Editing a Nanobody Against a Bacterial Thioesterase

The starting design is a 113-residue nanobody, and the model cannot say with confidence how it sits on its target, a thioesterase from Pseudomonadota. All structures and binding outcomes here come from computation, and none is a measurement.

Target sequence: MTAVSKDRHLVYTCHLPIRWGDMDAYGHVNNAMYFRYMEEARVQMVADWGAADIAAQHEGPVVITAGCTFLKSVVYPNNMRIDCYVGEPGRSSIMSYYELYASSDPEHMVCEGYAKIVWVDHREARSIAIPEKILETIVKRKV

Starting nanobody: QVQLQESGGGLVQPGGSLRLSCAASGTTIRYSYMGWYRQAPGKERELVASIFSDGSAYYAESVEGRFTISRDNVKNTLYLQMNSLKPEDTAMYYCRDFTTKSWGQGTQVTVSS

Here is the predicted structure of the unmutated complex.
Amino acid sequence: MTAVSKDRHLVYTCHLPIRWGDMDAYGHVNNAMYFRYMEEARVQMVADWGAADIAAQHEGPVVITAGCTFLKSVVYPNNMRIDCYVGEPGRSSIMSYYELYASSDPEHMVCEGYAKIVWVDHREARSIAIPEKILETIVKRKV
Amino acid sequence: QVQLQESGGGLVQPGGSLRLSCAASGTTIRYSYMGWYRQAPGKERELVASIFSDGSAYYAESVEGRFTISRDNVKNTLYLQMNSLKPEDTAMYYCRDFTTKSWGQGTQVTVSS
């Protein structure tokens, strides 16, 4: 539950509006919606690492596992801040971590999550090494 | 190391205006979620306003319409423009970088009745 900040580096932050329709019958943001927020943040983060290269390639990142822990309910109207962290990269993979905060109470995390990202060749359905340009960019993004 | 330094506080009459500044060093605020807190004597710190990296801003109900948060990425400085000041706005005002989890030292605003 407690984050180990030495092993994780902040590399991106994302801001998303919460919509009235994101709430479920209990009057709070549906738990499933947090995966959608993390997905959007991850897409923006990965694009920031190499948007031009991604558009031209049959290779790219995919998520092979993801999860989250729901800490505090959120109610519309609100906005979600998603702080995106990465761990130490492996050859073909990197762990990403997400801290989610509502703008109405920005000091208290409402959700934390993770996703394991693997670079693949879509044509051959194989993992590949993380491109060196991506690794260099990640280093430059660390806060 | 990240450092935040506030300035621009002072003594002002009700209805007056002040502009607070928060100069950042050791980080670029372009990518940060930033805000202003205030703390009156004997009370807890409270969020006054915050601003996201894309410029979207959020305000406490008590200051909405009177205060404006902004940033200058070239000067690496966060601002709080405070208009129509009331005695209730008397407090120590603190700059907060939520992304780097850093606090400033505070600047005093006193609105004399």

Residues are numbered sequentially along each chain, not by an antibody scheme. Every edit is to the nanobody, whose binding loops are CDR1, CDR2 and CDR3. Each design is built from the running best and compared with it.

1. Under D54P, in CDR2, predicted binding to the target is worse. Proline removes a negative charge and restricts the backbone, but neither design has a reliable pose, so no contact explains the decline. The starting design remains the running best.

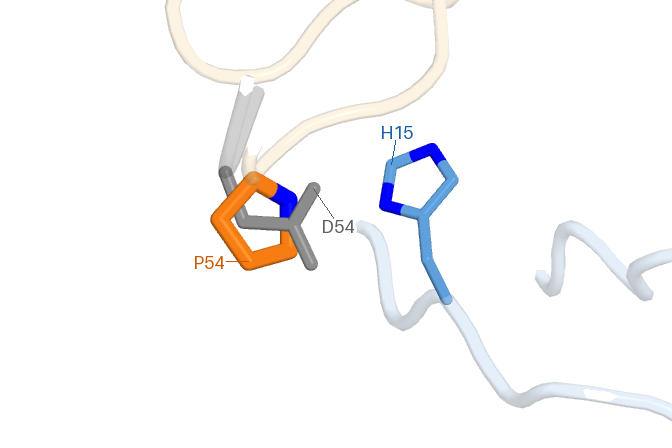
D54P near target H15, with the old side chain in gray, the new one in orange and target residues in blue. Each close-up shows one of several predicted models, with close polar atoms joined by dashes; the text goes by what most predictions agree on, which may be fewer bonds.

2. With D54T in place, the nanobody plausibly binds worse, according to the model. Threonine is polar but uncharged, and the pose remains uncertain. Two quite different replacements now suggest that aspartate itself is useful here, and D54 stays.

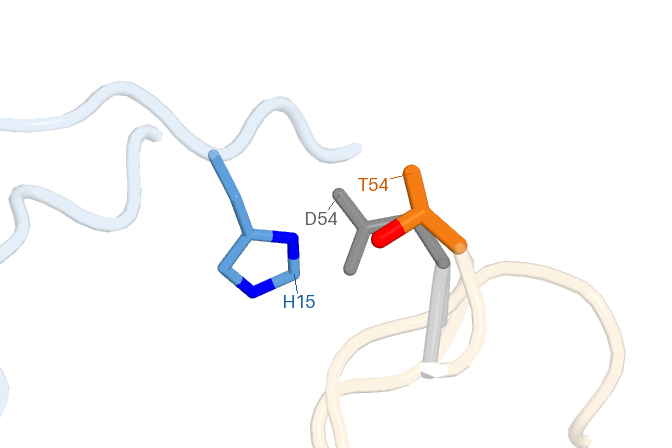
D54T beside target H15.

3. Following S56D, also in CDR2, the modelled complex is about equally stable. Trading a small hydroxyl side chain for a carboxylate leaves the nanobody without a settled position, and the edit is not kept.

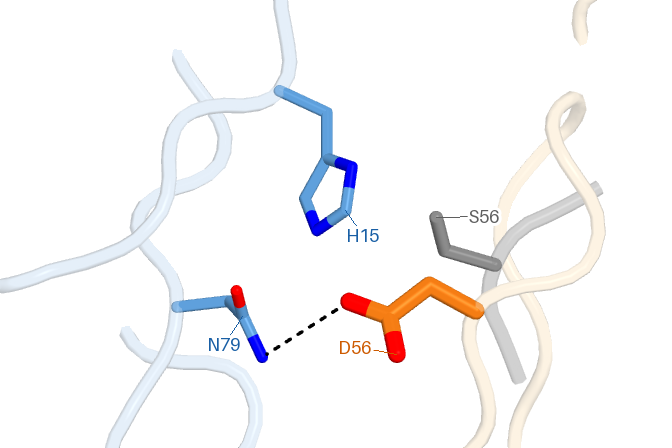
S56D with target H15 and N79.

4. When it comes to Y33E+F52T+T100W+K101M, predicted binding gets worse. These edits strip aromatic rings from CDR1 and CDR2 and make CDR3 more hydrophobic. With no dependable pose and no edit tested alone, the cause cannot be assigned. All are dropped.

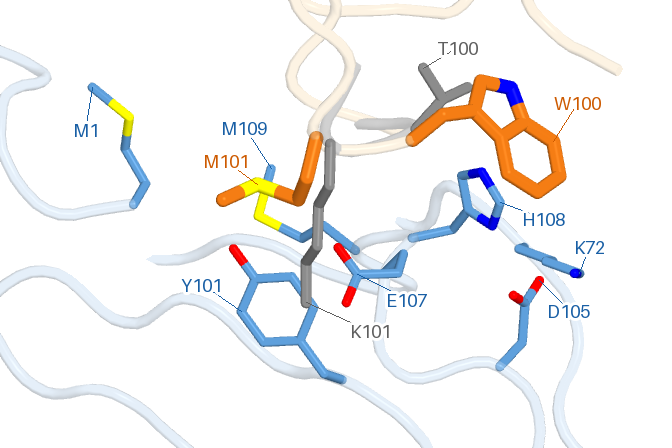
T100W and K101M near target K72, Y101, D105 and E107, with the old binder laid onto the new pose.

5. With S56V in place, the target is predicted to be engaged better than by the running best. A credible pose appears, with V56 resting against H15 on a target strand. A small nonpolar side chain may cover that ring better than serine or aspartate can. Nearby, the nanobody's D54 hydrogen bonds to H15, and its F52 lies against target H15, N79, M80, R81 and S103. This becomes the running best.

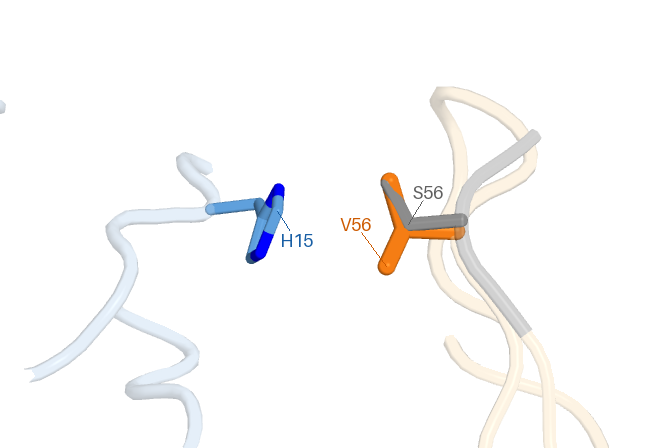
S56V beside target H15.

6. For predicted binding, Y31R in CDR1 is roughly neutral. The tyrosine lies against the target's terminal V143, whereas arginine forms a salt bridge with D48 on a target helix but comes close to the positive R141. The nanobody's Y33 gains a hydrogen bond to target S103 and loses contact with P106, while its F52 leaves target M80. Gains and losses seem to cancel, and the edit is not kept.

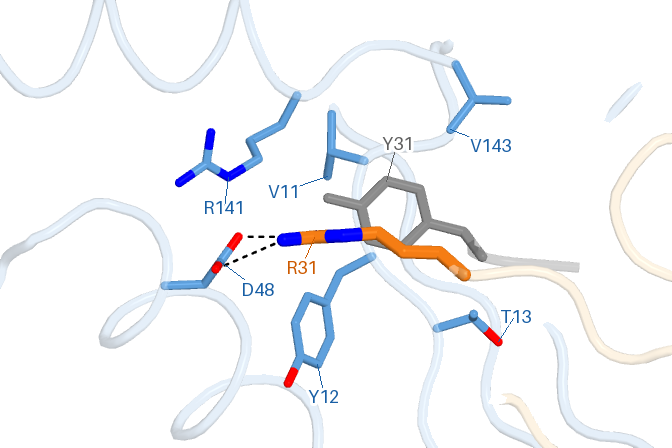
Y31R among target V11, Y12, T13, D48, R141 and V143.

7. Under F98L, in CDR3, predicted binding is far worse. F98 sits against P106 and E107 in a target loop, and with leucine the pose is no longer trustworthy. Aromatic faces pair well with proline rings, so a smaller, branched side chain is probably a poor substitute despite being hydrophobic. F98 stays.

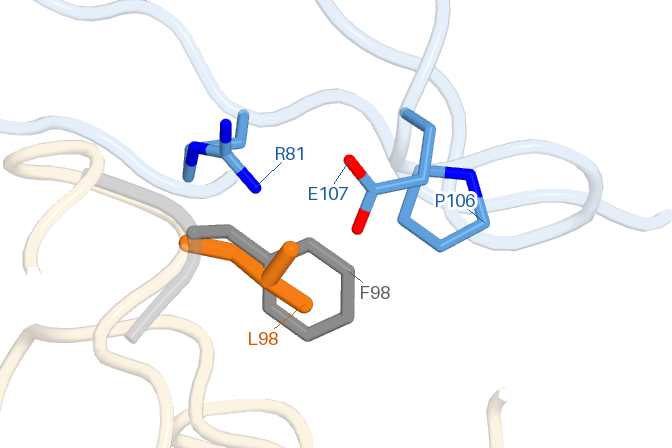
F98L with target R81, P106 and E107.

8. With Y33F+F52L+D54E+V56I, the nanobody is expected to bind far worse. Beforehand, Y33 lies against target R81 and P106, F52 covers the patch around H15 and R81, and D54 and V56 both meet H15. Afterwards the model cannot place the nanobody reliably. Each edit looks conservative, but together they remove a hydroxyl and a ring and lengthen two side chains. None can be singled out, and all are dropped.

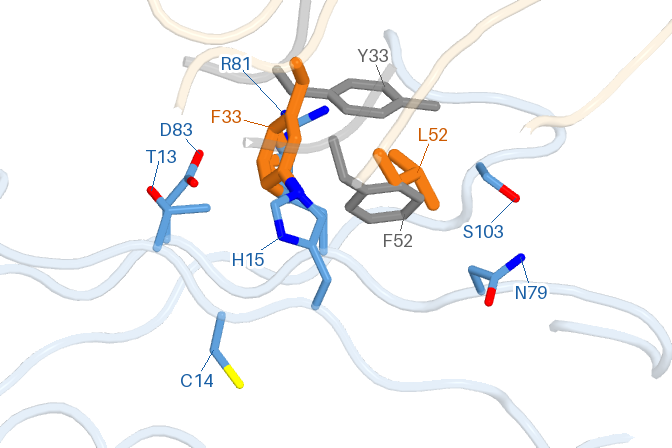
F52L and Y33F near target T13, H15, N79, R81 and S103.

9. Following S53G, in CDR2, the modelled complex is far less stable. Serine only grazes target T13, so that contact hardly explains why the pose becomes uncertain. Glycine may instead loosen the loop that presents F52, D54 and V56. The running best is unchanged.

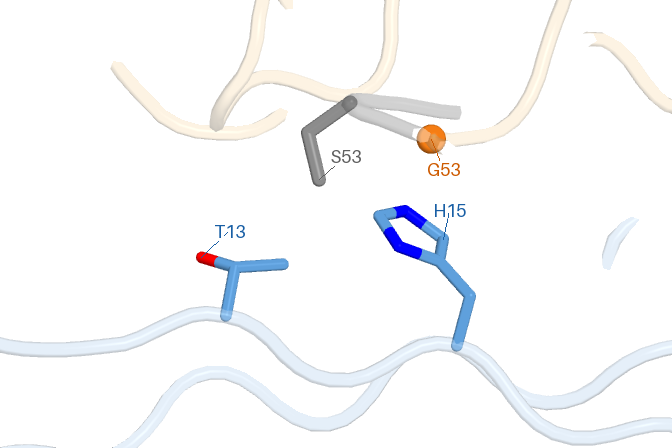
S53G near target T13 and H15.

10. When it comes to Y58D, in CDR2, predicted binding gets far better. The tyrosine just brushes target S103, and the aspartate has no consistent partner, so local contacts do not explain the gain. Elsewhere, the nanobody's Y31 gains a hydrogen bond to the backbone of target V11, its T28 reaches V143, its R30 nears the like-charged R141, and its F52 leaves M80. Removing a bulky ring may let the whole nanobody settle differently. This is the new running best, carrying S56V+Y58D.

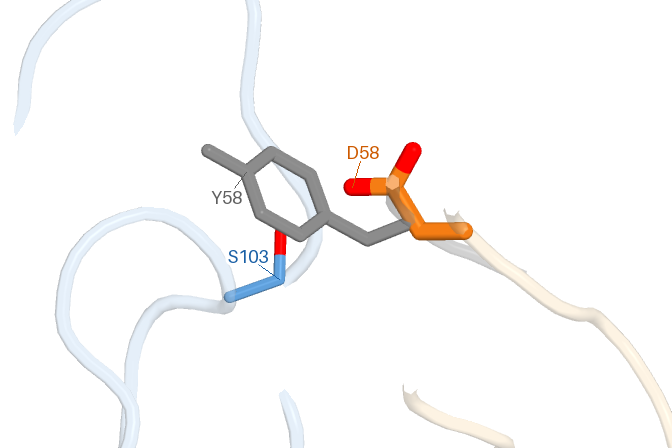
Y58D beside target S103.

11. With Y31R+S32H+S53P+T99N in place, the target is predicted to be engaged better than by the running best. In CDR1, R31 gives up tyrosine's contacts with target V11, Y12, T13 and V143 for a salt bridge to D48, and lies against R141 despite their shared charge. H32 lightly touches target V143, where serine had no steady partner. In CDR2, P53 rests on target T13 and may stiffen the loop. In CDR3, N99 replaces threonine's hydrogen bond to target R81 with bonds to T13 and D83, and also contacts L10. Its amide suits this polar strand surface because it can both donate and accept hydrogen bonds.

Elsewhere, D58 now hydrogen bonds to target N79 and S103, F52 regains M80, and the nanobody's T28 and R30 move away from V143 and R141. The gain belongs to the group, and all four edits enter the running best.

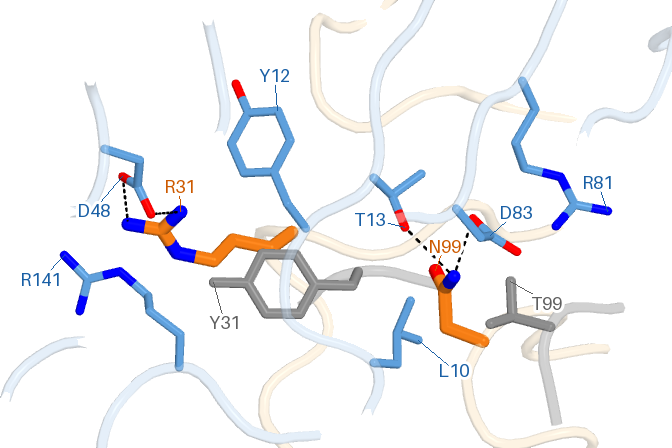
Y31R and T99N among target L10, Y12, T13, D48, R81, D83 and R141.

12. For predicted binding, the reversal R31Y is strongly detrimental. The salt bridge to target D48 disappears, and tyrosine only skims T13 without recovering its earlier contacts. The two residues performed alike in design 6, so arginine's value evidently depends on the surrounding edits, which may leave tyrosine unable to sit as before. R31 stays.

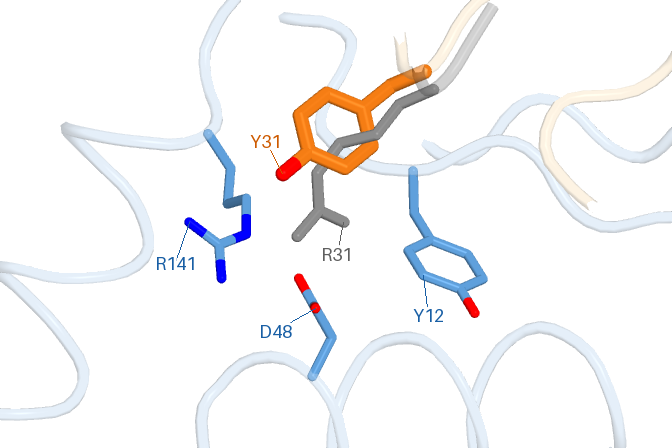
R31Y with target Y12, D48 and R141.

13. Under P53L, predicted binding is far worse. Proline fits against target T13, while the leucine design has no reliable pose. Leucine is both bulkier and less restrictive to the backbone. Together with the glycine result, this suggests a need for a compact residue that keeps CDR2 in shape. P53 stays.

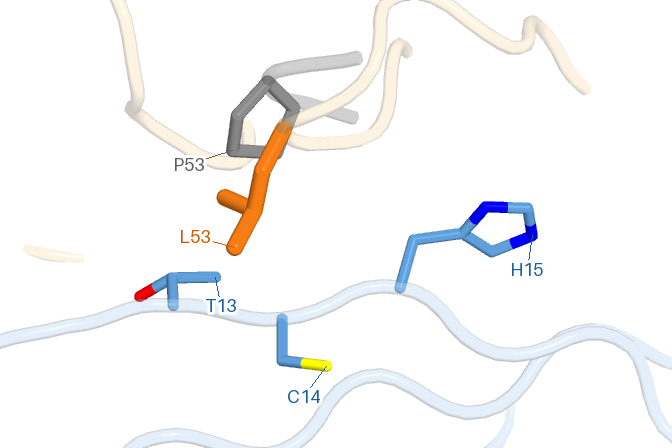
P53L near target T13, C14 and H15, with the variant laid onto the earlier design's pose.

14. With H32M, the model expects far weaker binding. Histidine makes only glancing contact with target V143, yet methionine leaves the pose in doubt. That contact does not account for so large a loss, and histidine may instead help shape CDR1 beside R31. H32 stays.

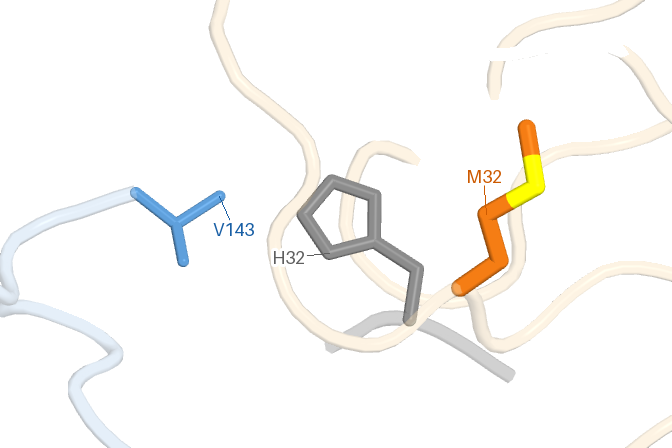
H32M near target V143, with the variant laid onto the earlier design's pose.

15. Following Y33W, the modelled complex is far less stable. Y33 lies against target R81 and P106, and with tryptophan no dependable pose remains. The larger ring system may not fit this space, so aromatic character alone seems insufficient. The edit is dropped.

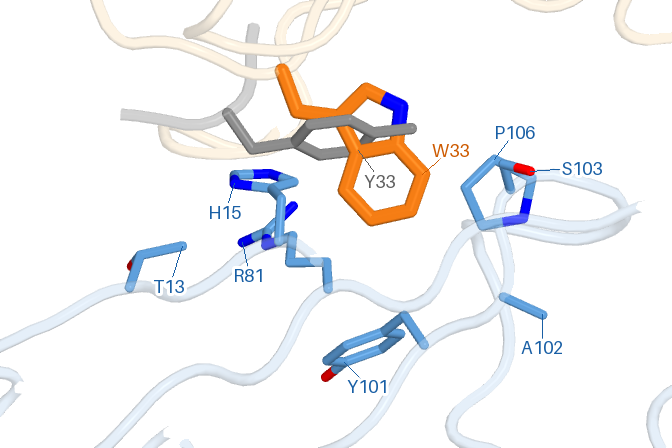
Y33W among target T13, H15, R81, S103 and P106.

The best design overall is design 11, carrying Y31R+S32H+S53P+S56V+Y58D+T99N. It has a confidently modelled interface and is predicted to bind far better than the starting design.

Final nanobody: QVQLQESGGGLVQPGGSLRLSCAASGTTIRRHYMGWYRQAPGKERELVASIFPDGVADYAESVEGRFTISRDNVKNTLYLQMNSLKPEDTAMYYCRDFNTKSWGQGTQVTVSS

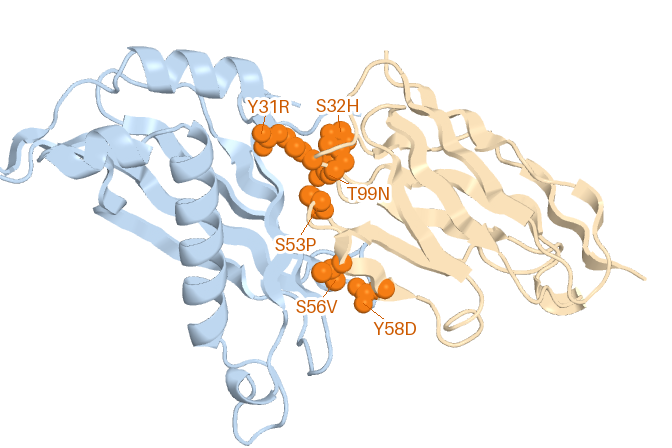
The final complex, with the target in pale blue, the nanobody in pale orange and side chains that differ from the start as orange spheres.

On the target's strands, the predictions favor a closely fitted CDR2. Around target H15, that means aspartate at nanobody position 54 for a hydrogen bond and a small nonpolar valine at 56, with the ring of F52 reaching across to R81. They also favor compact proline at 53 against target T13, and aspartate over tyrosine at 58, near N79 and S103. The nanobody's N99 adds hydrogen bonds to target T13 and D83, though neither it nor F52 is tested alone.

At the target loop holding P106 and E107, the predictions favor phenylalanine at 98 and tyrosine at 33. The nanobody's unedited L47 also contacts P106, while its Y37 hydrogen bonds to E107 and its R96 forms a salt bridge there. Toward the helices, arginine at 31 pairs with target D48 and is favored in the final setting, where histidine is also preferred at 32.

The predictions argue against proline or threonine at 54, glycine or leucine at 53, methionine at 32, tryptophan at 33 and leucine at 98. They also caution against treating a position as free to change just because it scarcely touches the target.